Engineer: The target is a Gp15 family bacteriophage protein from Mycoplasmopsis, possibly just one domain of it: MPLLIDYIQDLDLIVSAFKAQYNISPDMILKLKGKEFIAYLSALSDDTLLSKVITARSLDDSQLSDGYKELKKRFKLNLRANENSASSALVSFAKAMGRKGL

The starting nanobody, numbered sequentially, is: QVQLVESGGGLVQAGGTLKLSCAASGSISSFATLAWYRQAPGKQRELVASILGGSDINYADSVKGRFTISKDNAENTLYLRMNSLKPEDTAVYYCKASTIIGFRANDYWGQGTQVTVSS

Computed backbone of the complex, before any changes:
């Protein structure tokens, strides 16, 4: 069962979802414990763009509406990204934010 | 482990109506996707209708305007109301549900229910 999220590639989606649902800024995300980060991430609403992208990645194109196909295409996961597993999710996210100067 | 059990299939004349049900053993509100598929003899299984992300409803072109997918979270049941049935709708209809746990997908399928539409 492949991992459907990449904490580096999906940085912008994660930041947007946390702001929209929790009103948490990127600086505040970095203050979370790793377990808290995963808990908040796992509790994101189906309405967030990140959740829709994850759903699109989980299905074959034959199962997707045109809108979901476009999301899957636009946010296609790289295989390299799956090697940065959830065991260091917050560390990977923080590294991506450092690269963006956030 | 989620179990899905379809019911409501049967024999119906063309132009008729059937309502399929898919009862889930777990909470239906926790599924990322819910769908109905069908498979006619000698053909590949095909999507009929789906609910993605709890609210994005999609239909195969062949059933648009005739079929309605819905769910009842309180009853943990997925439905397919089929109106204006045609002989071409004859198939085994399958319920599918998917969960996303730890950002990994798990798929569950029902055993299927036969729908036969006579001319």
């Amino acid at each position: 069962m492949p991992l459907l999220i990449d904490y580096i590639q999906d940085l912008d989606l994660i930041v947007s979802a946390f702001k929209a649902q929790y009103n948490i800024s990127p600086d505040m995300i970095l203050k979370l414990k790793g377990k808290e980060f995963i808990a908040y991430l796992s509790a994101l609403s189906d309405d967030t763009l990140l959740s829709k992208v994850i759903t699109a990645r989980s299905l074959d194109d034959s199962q997707l509406s045109d809108g979901y196909k476009e999301l899957k295409k636009r946010f296609k996961l790289n295989l390299r990204a799956n090697e940065n597993s959830a065991s260091s999710a917050l560390v990977s996210f923080a590294k991506a934010m450092g690269r963006k100067g956030l | 482990q989620v179990q899905l059990v379809e019911s409501g299939g049967g024999l119906v004349q063309a132009g008729g109506t059937l309502k399929l049900s898919c009862a889930a053993s777990g909470s239906i509100s926790s599924f990322a996707t819910l769908a109905w598929y069908r498979q006619a003899p000698g053909k590949q299984r095909e999507l009929v209708a789906s609910i993605l992300g709890g609210s994005d409803i999609n239909y195969a072109d062949s059933v648009k305007g005739r079929f309605t997918i819905s769910k009842d979270n309180a009853e943990n049941t997925l439905y397919l109301r089929m109106n204006s049935l045609k002989p071409e709708d004859t198939a085994v209809y399958y319920c599918k549900a998917s969960t996303i746990i730890g950002f990994r997908a798990n798929d569950y399928w029902g055993q299927g229910t036969q729908v036969t539409v006579s001319s």

Analyst: Every structure and effect here comes from computer prediction, with nothing measured in a lab.

Engineer: What does L52M do? The binder's Leu52, in CDR2, packs against the target's Leu59, Leu64 and Tyr68.

Analyst: It is predicted to be neutral, so the parent sequence stays. Met52 keeps Leu59 and Leu64, trading Tyr68 for Gln63 and Ser65. A flexible hydrophobic side chain apparently fills this patch about as well.

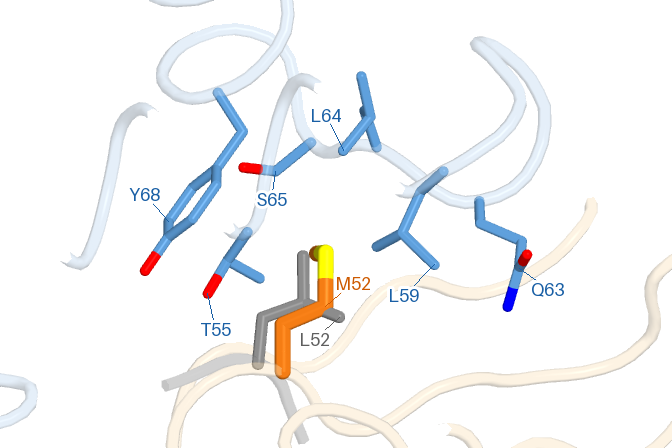
L52M beside Leu59, Gln63, Leu64, Ser65 and Tyr68, with the old side chain gray, the new one orange and target residues blue. Throughout, dashed lines are the polar contacts of just the one model drawn; the text counts only contacts that most of the models share.

Engineer: Further along CDR2, Asp56 rests against the target's Tyr68. What about D56N?

Analyst: That is a large predicted loss, and the mutant has no reliable pose. Asparagine is similar in size but uncharged, so the carboxylate may matter, although the Tyr68 contact alone doesn't explain why.

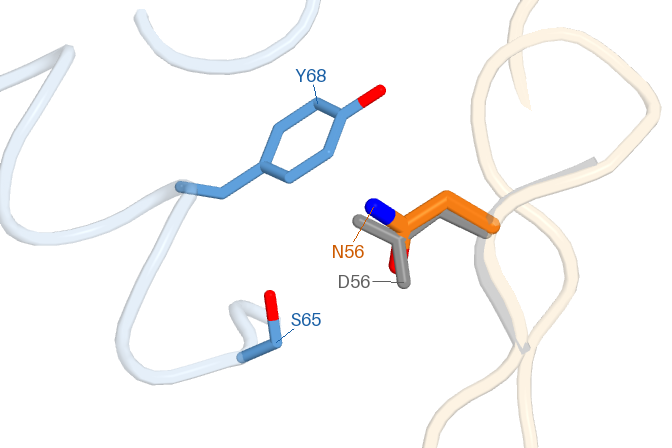
D56N, laid onto the parent's pose, near the target's Ser65 and Tyr68.

Engineer: Its neighbor Ile57 makes no consistent contact with the target. How does I57T fare?

Analyst: Computed binding hardly moves, and the replacement is not kept. Thr57 also stays clear of the target, which probably explains why a smaller, polar residue is tolerated.

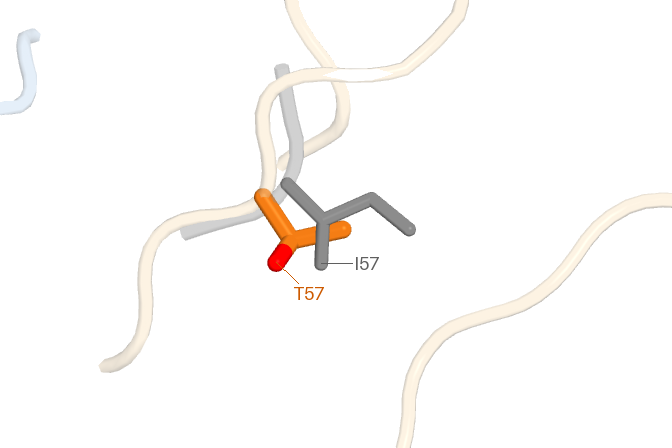
I57T, with no target residue close enough to draw.

Engineer: In CDR3, Arg104 hydrogen-bonds to the backbone of the target's Met1 and lies against Met1 and Leu3. What happens with R104Q?

Analyst: Predicted affinity is lower. Gln104 keeps those same contacts, so they don't account for the drop. Arginine's charge or longer reach may help at the target's N-terminus.

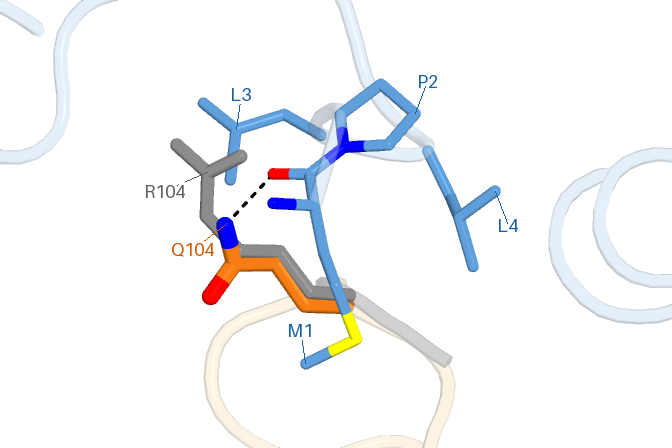
R104Q beside the target's Met1, Pro2, Leu3 and Leu4.

Engineer: And D56G, which removes the binder side chain lying against the target's Tyr68?

Analyst: It is predicted to weaken binding, and the pose becomes uncertain. Like asparagine, glycine lacks the carboxylate, which again suggests that group is useful here.

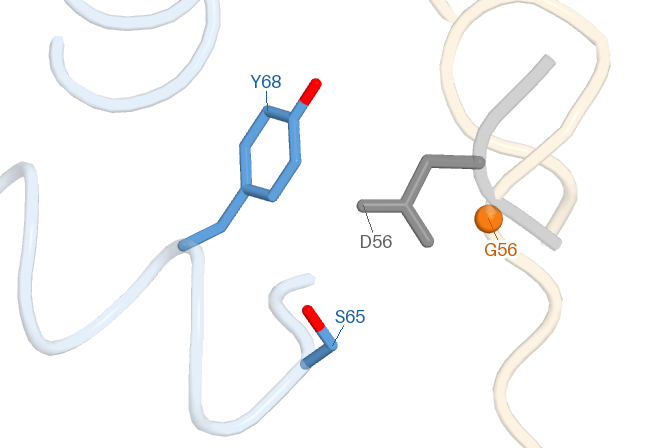
D56G near the target's Ser65 and Tyr68.

Engineer: Take G54R+D56E+F103I. Gly54 grazes the target's Asp46, and Asp56 touches Tyr68. Phe103, in CDR3, forms a backbone hydrogen bond with the target's Leu4 and nestles among Ile5, Leu41 and Ile54.

Analyst: Computed binding goes down sharply, with no dependable pose. Isoleucine might fill that hydrophobic pocket poorly, and glutamate holds its charge farther out, but the three effects can't be separated.

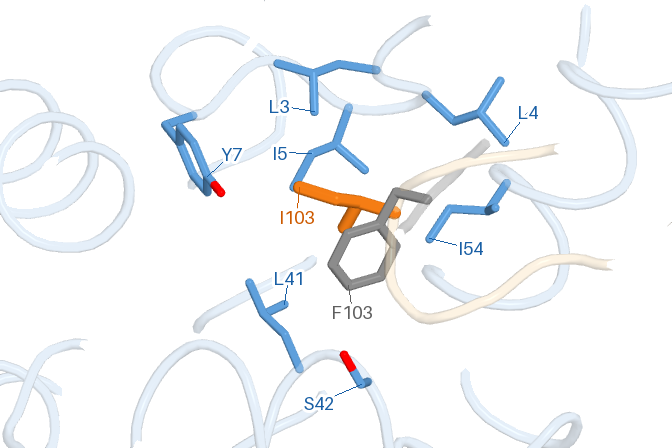
F103I amid the target's Leu4, Ile5, Tyr7, Leu41 and Ile54.

Engineer: Ala105 in CDR3 only brushes the target's Met1, Leu4 and Ser58. What does A105V give?

Analyst: A large predicted loss, and the binder can't be placed with confidence. The light contact may reflect a tight space, where a branched side chain disturbs the loop.

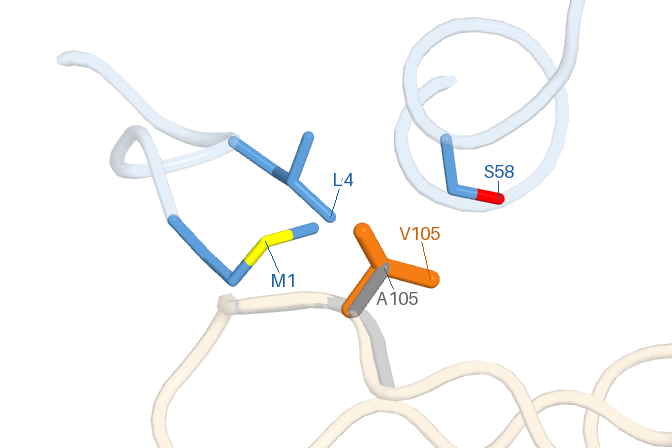
A105V near the target's Met1, Leu4 and Ser58.

Engineer: Leu34, in CDR1, has no lasting contact with the target. What about L34M?

Analyst: It is predicted to be beneficial, and this mutant becomes the parent sequence. Met34 doesn't engage the target either, but the binder's Asn58 gains a hydrogen bond to the backbone of the target's Ser62, and Ile100 now meets the target's Ser58. Position 34 usually faces a nanobody's core, so repacking there may adjust the loops.

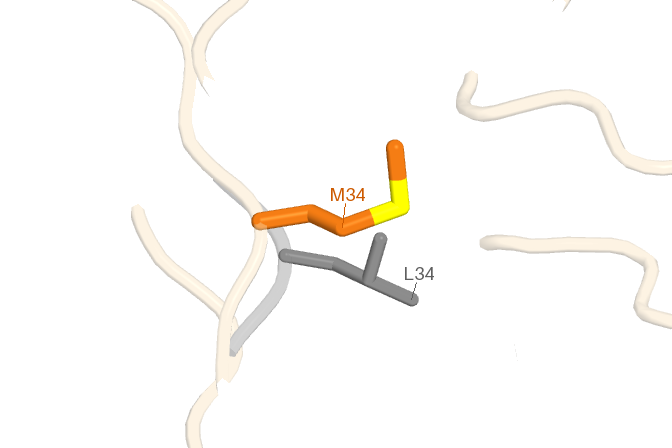
L34M, with no target residue near enough to show.

Engineer: Consider T33Y+F103L+R104Y. Thr33 in CDR1 touches the target's Leu59, and Phe103 sits in its pocket. Arg104 holds Met1 and Leu3, and in this parent also hydrogen-bonds to Asn84.

Analyst: Predicted affinity is far lower, and no trustworthy pose emerges. Crowding at 33, a smaller pocket residue and the lost arginine could each contribute, but this mutant can't distinguish them.

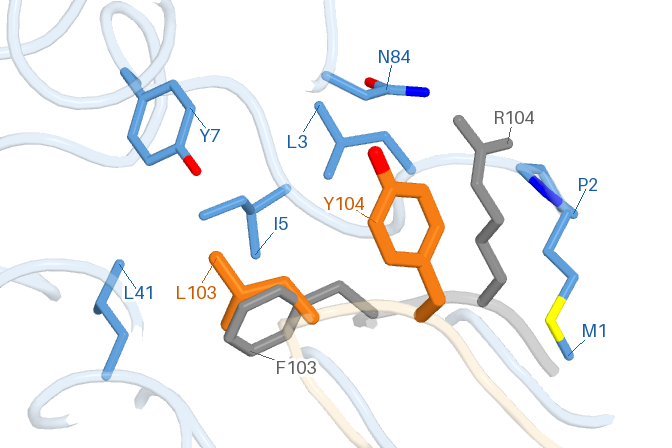
F103L and R104Y near the target's Met1, Leu3, Ile5, Leu41 and Asn84.

Engineer: What about T33S, at that same contact with the target's Leu59?

Analyst: Computed binding goes up, so Ser33 joins Met34 in the parent sequence. It still touches Leu59, and the contacts offer no clear explanation. Dropping threonine's methyl group may let the surfaces settle together more easily.

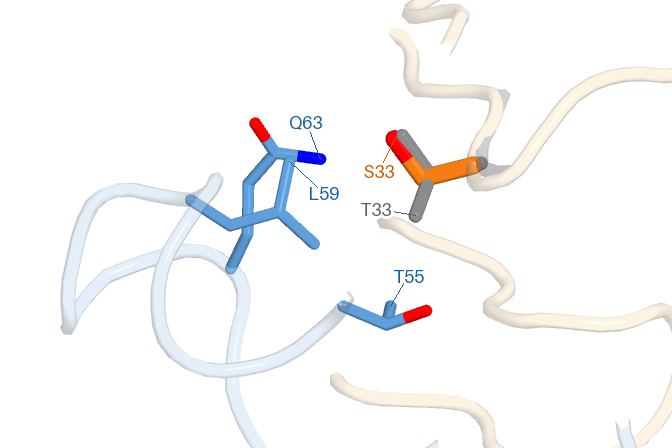
T33S beside the target's Thr55, Leu59 and Gln63.

Engineer: How does F103W do? Phe103 packs against the target's Ile5, Leu41 and Ile54, with its backbone bonded to Leu4.

Analyst: It is predicted to be deleterious. Trp103 retains all of that and adds Leu3, while the binder's Ser33 gains a hydrogen bond to the target's Gln63. Extra contacts need not mean a better fit, and the larger ring may strain the pocket.

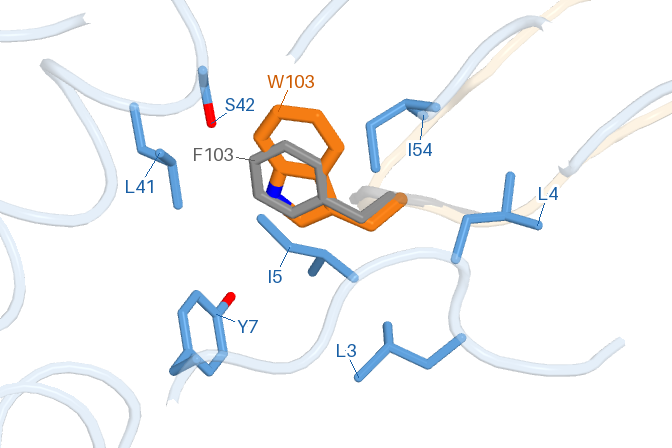
F103W among the target's Leu3, Leu4, Ile5, Leu41 and Ile54.

Engineer: And F103L by itself, in the same pocket?

Analyst: Computed binding falls steeply. Leu103 keeps the Leu4 backbone bond and the Ile5 contact but loses Leu41 and Ile54 on the target's helices. Leucine seems too short to span the pocket and tryptophan too bulky, so Phe103 stays.

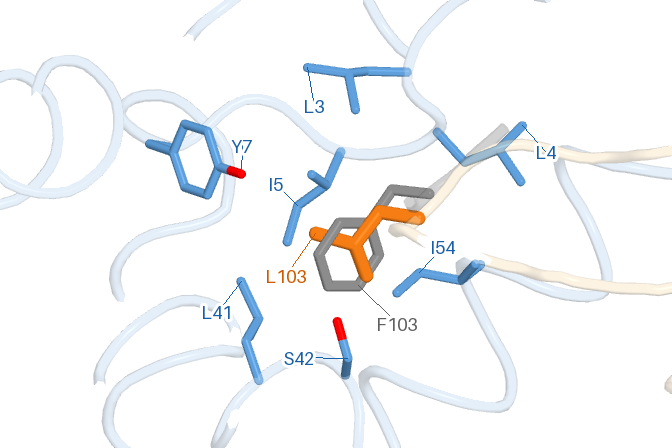
F103L among the target's Leu4, Ile5, Leu41 and Ile54.

Engineer: What of S33R+S50T+G102K? Ser33 touches the target's Leu59. Ser50 in CDR2 lies against Gln63 and hydrogen-bonds to its backbone, and Gly102 in CDR3 skims Leu3.

Analyst: Together they are predicted to weaken binding greatly. Thr50 and Lys102 keep the old contacts, but Arg33 meets Thr55 instead of Leu59. The binder's Leu52 loses a contact with the target's Thr55, and Asn58 loses its bond to Ser62. Arginine's bulk may displace CDR2, though no replacement is isolated.

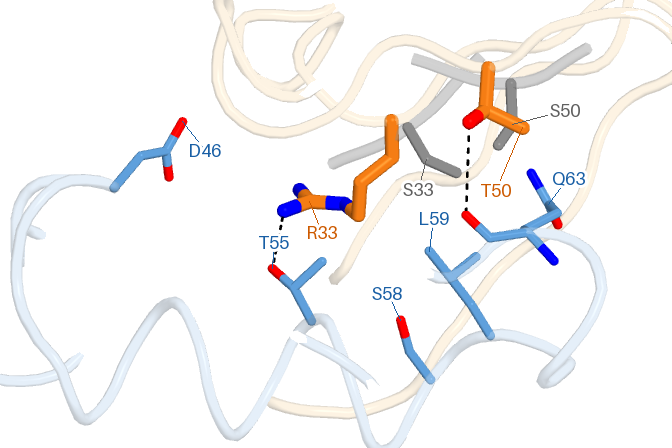
S33R and S50T near the target's Thr55, Ser58, Leu59 and Gln63.

Engineer: In the parent sequence, Leu52 now contacts the target's Thr55, Leu59 and Tyr68. What does L52F do?

Analyst: Predicted affinity is essentially unchanged, so leucine stays. Phe52 gives up Thr55 and adds Leu64 and Ser65. The binder's Asp56 gains a hydrogen bond to the target's Tyr68, and Asn58 touches Gln63. As with methionine, this patch seems to accept different hydrophobic shapes.

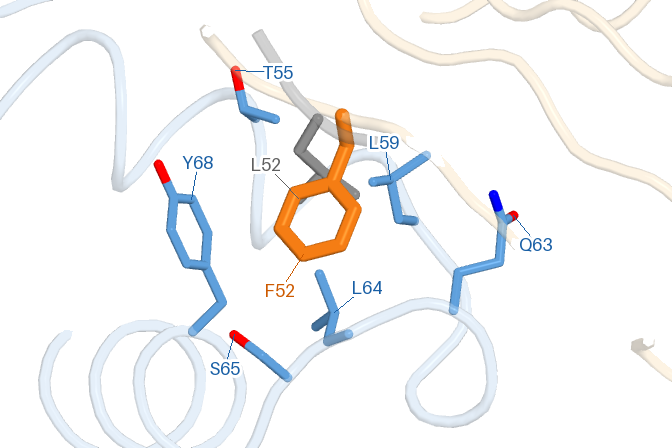
L52F beside the target's Thr55, Leu59, Leu64, Ser65 and Tyr68.

Engineer: Take S50K+D56N+S98T. Ser50 bonds to the backbone of the target's Gln63. Asp56 touches Tyr68 and in this parent hydrogen-bonds to Ser65, while Ser98 in CDR3 just reaches Leu59.

Analyst: The result is a large predicted loss, with the pose unresolved. D56N alone did as much in the starting sequence, so it may suffice here. Lysine could also crowd Gln63, but its effect and threonine's remain unknown.

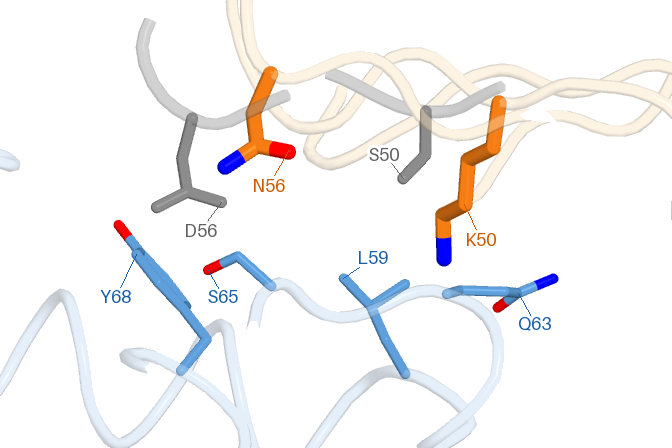
S50K and D56N near the target's Leu59, Gln63, Ser65 and Tyr68.

Engineer: What about R104Y alone? Arg104 lies on the target's Leu3 and hydrogen-bonds to Asn84 and the Met1 backbone.

Analyst: Computed binding goes down. Tyr104 packs along Met1, Pro2 and Leu3 but makes neither hydrogen bond. Since glutamine also fell short while keeping the Met1 bond, the site probably prefers arginine's combination of length, charge and hydrogen-bond donors.

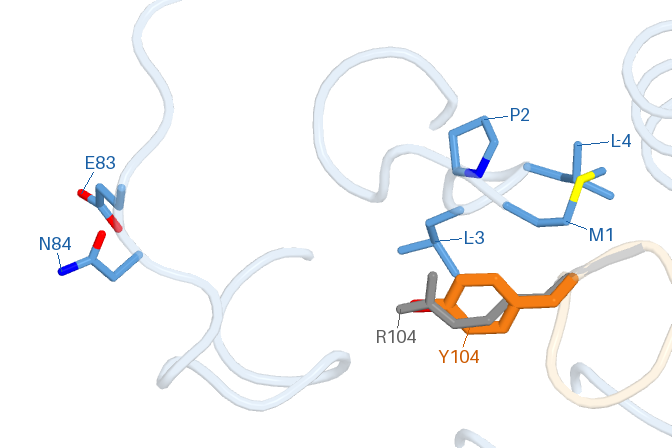
R104Y near the target's Met1, Pro2, Leu3 and Asn84.

Engineer: And A105L, where alanine lightly touches the target's Met1, Leu4 and Ser58?

Analyst: It is predicted to be strongly deleterious, even though Leu105 forms a backbone hydrogen bond with Pro2 and packs against Pro2 and Ser58. Together with valine, this suggests that extra bulk shifts how CDR3 meets the target's N-terminus.

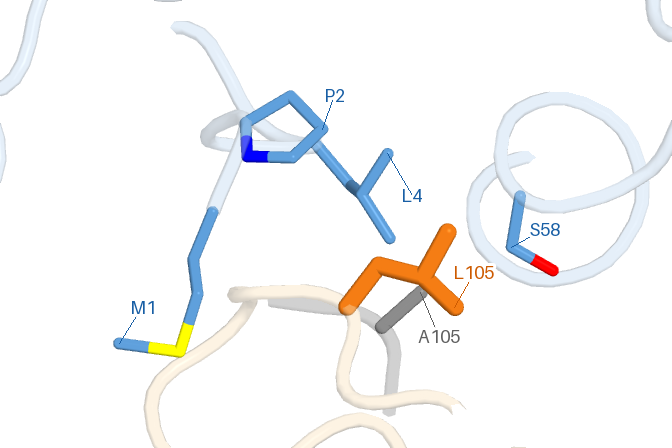
A105L beside the target's Met1, Pro2, Leu4 and Ser58.

Engineer: How about A32V+L52I+G54D? Ala32 in CDR1 grazes the target's Thr55, Leu52 contacts Thr55, Leu59 and Tyr68, and Gly54 has no regular partner in this parent.

Analyst: That is a predicted gain, and all three enter the parent sequence. Val32 brushes Thr55, Ser58 and Leu59, Ile52 packs against Leu59, Leu64 and Tyr68, and Asp54 makes no consistent contact. Elsewhere, the binder's Ser33 hydrogen-bonds to the target's Gln63, Ala35 touches Gln63, and framework Tyr37 hydrogen-bonds to Asp60. The binder may seat more snugly, but no single replacement can take the credit.

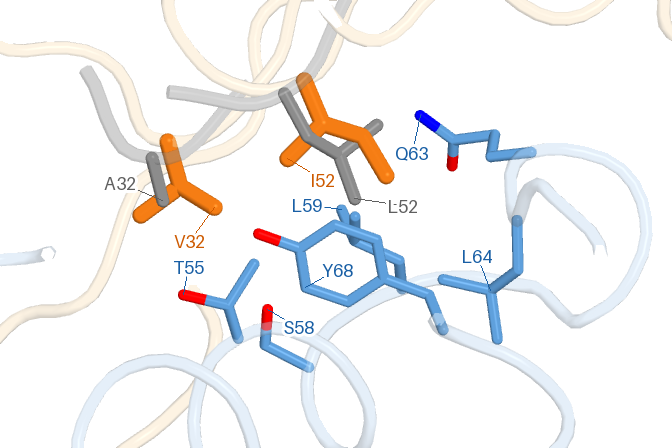
L52I and A32V near the target's Thr55, Ser58, Leu59, Leu64 and Tyr68.

Engineer: Which design comes out best overall?

Analyst: The one carrying A32V+T33S+L34M+L52I+G54D. Its predicted affinity is far higher than at the start, and its interface is modelled with confidence: QVQLVESGGGLVQAGGTLKLSCAASGSISSFVSMAWYRQAPGKQRELVASIIGDSDINYADSVKGRFTISKDNAENTLYLRMNSLKPEDTAVYYCKASTIIGFRANDYWGQGTQVTVSS

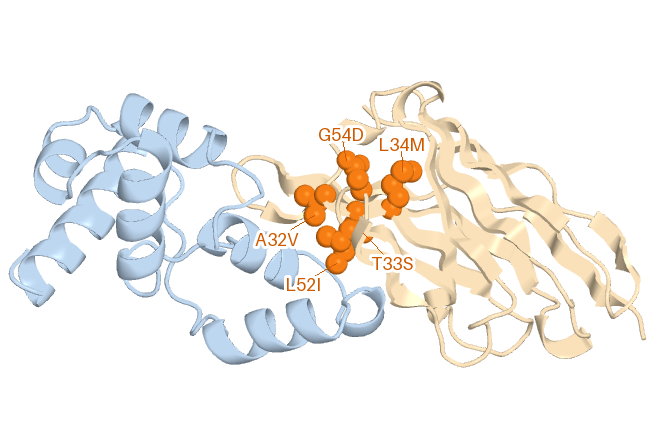
The final complex, with the target pale blue, the binder pale orange and side chains that differ from the start as orange spheres.

Engineer: So what does this target want from a binder?

Analyst: The predictions favor a CDR3 fitted closely to the target's N-terminal segment and nearby helices. Phe103 bonds to the Leu4 backbone and fills the pocket of Ile5, Leu41 and Ile54, with hydrophobic Ile100 alongside. Arg104 reaches Met1 and Asn84, and a small Ala105 fits against Ser58.

Along the target's stretch from Leu59 to Tyr68, they favor a small serine at binder position 33, a hydrophobic side chain of fairly free shape at 52, and aspartate at 56. The target's Gln63 is a polar hub, hydrogen-bonded by the binder's Ser33, Tyr37, Ser50 and Lys96. Lys96 also forms a salt bridge with the target's Asp60, and Asn58 bonds to the Ser62 backbone, though neither binder position was varied. Behind the interface, methionine is favored at 34.

The predictions argue against resizing Phe103, enlarging Ala105, or giving up Asp56 or Arg104. Bulky residues at 33 also look risky, though they appear only in combinations.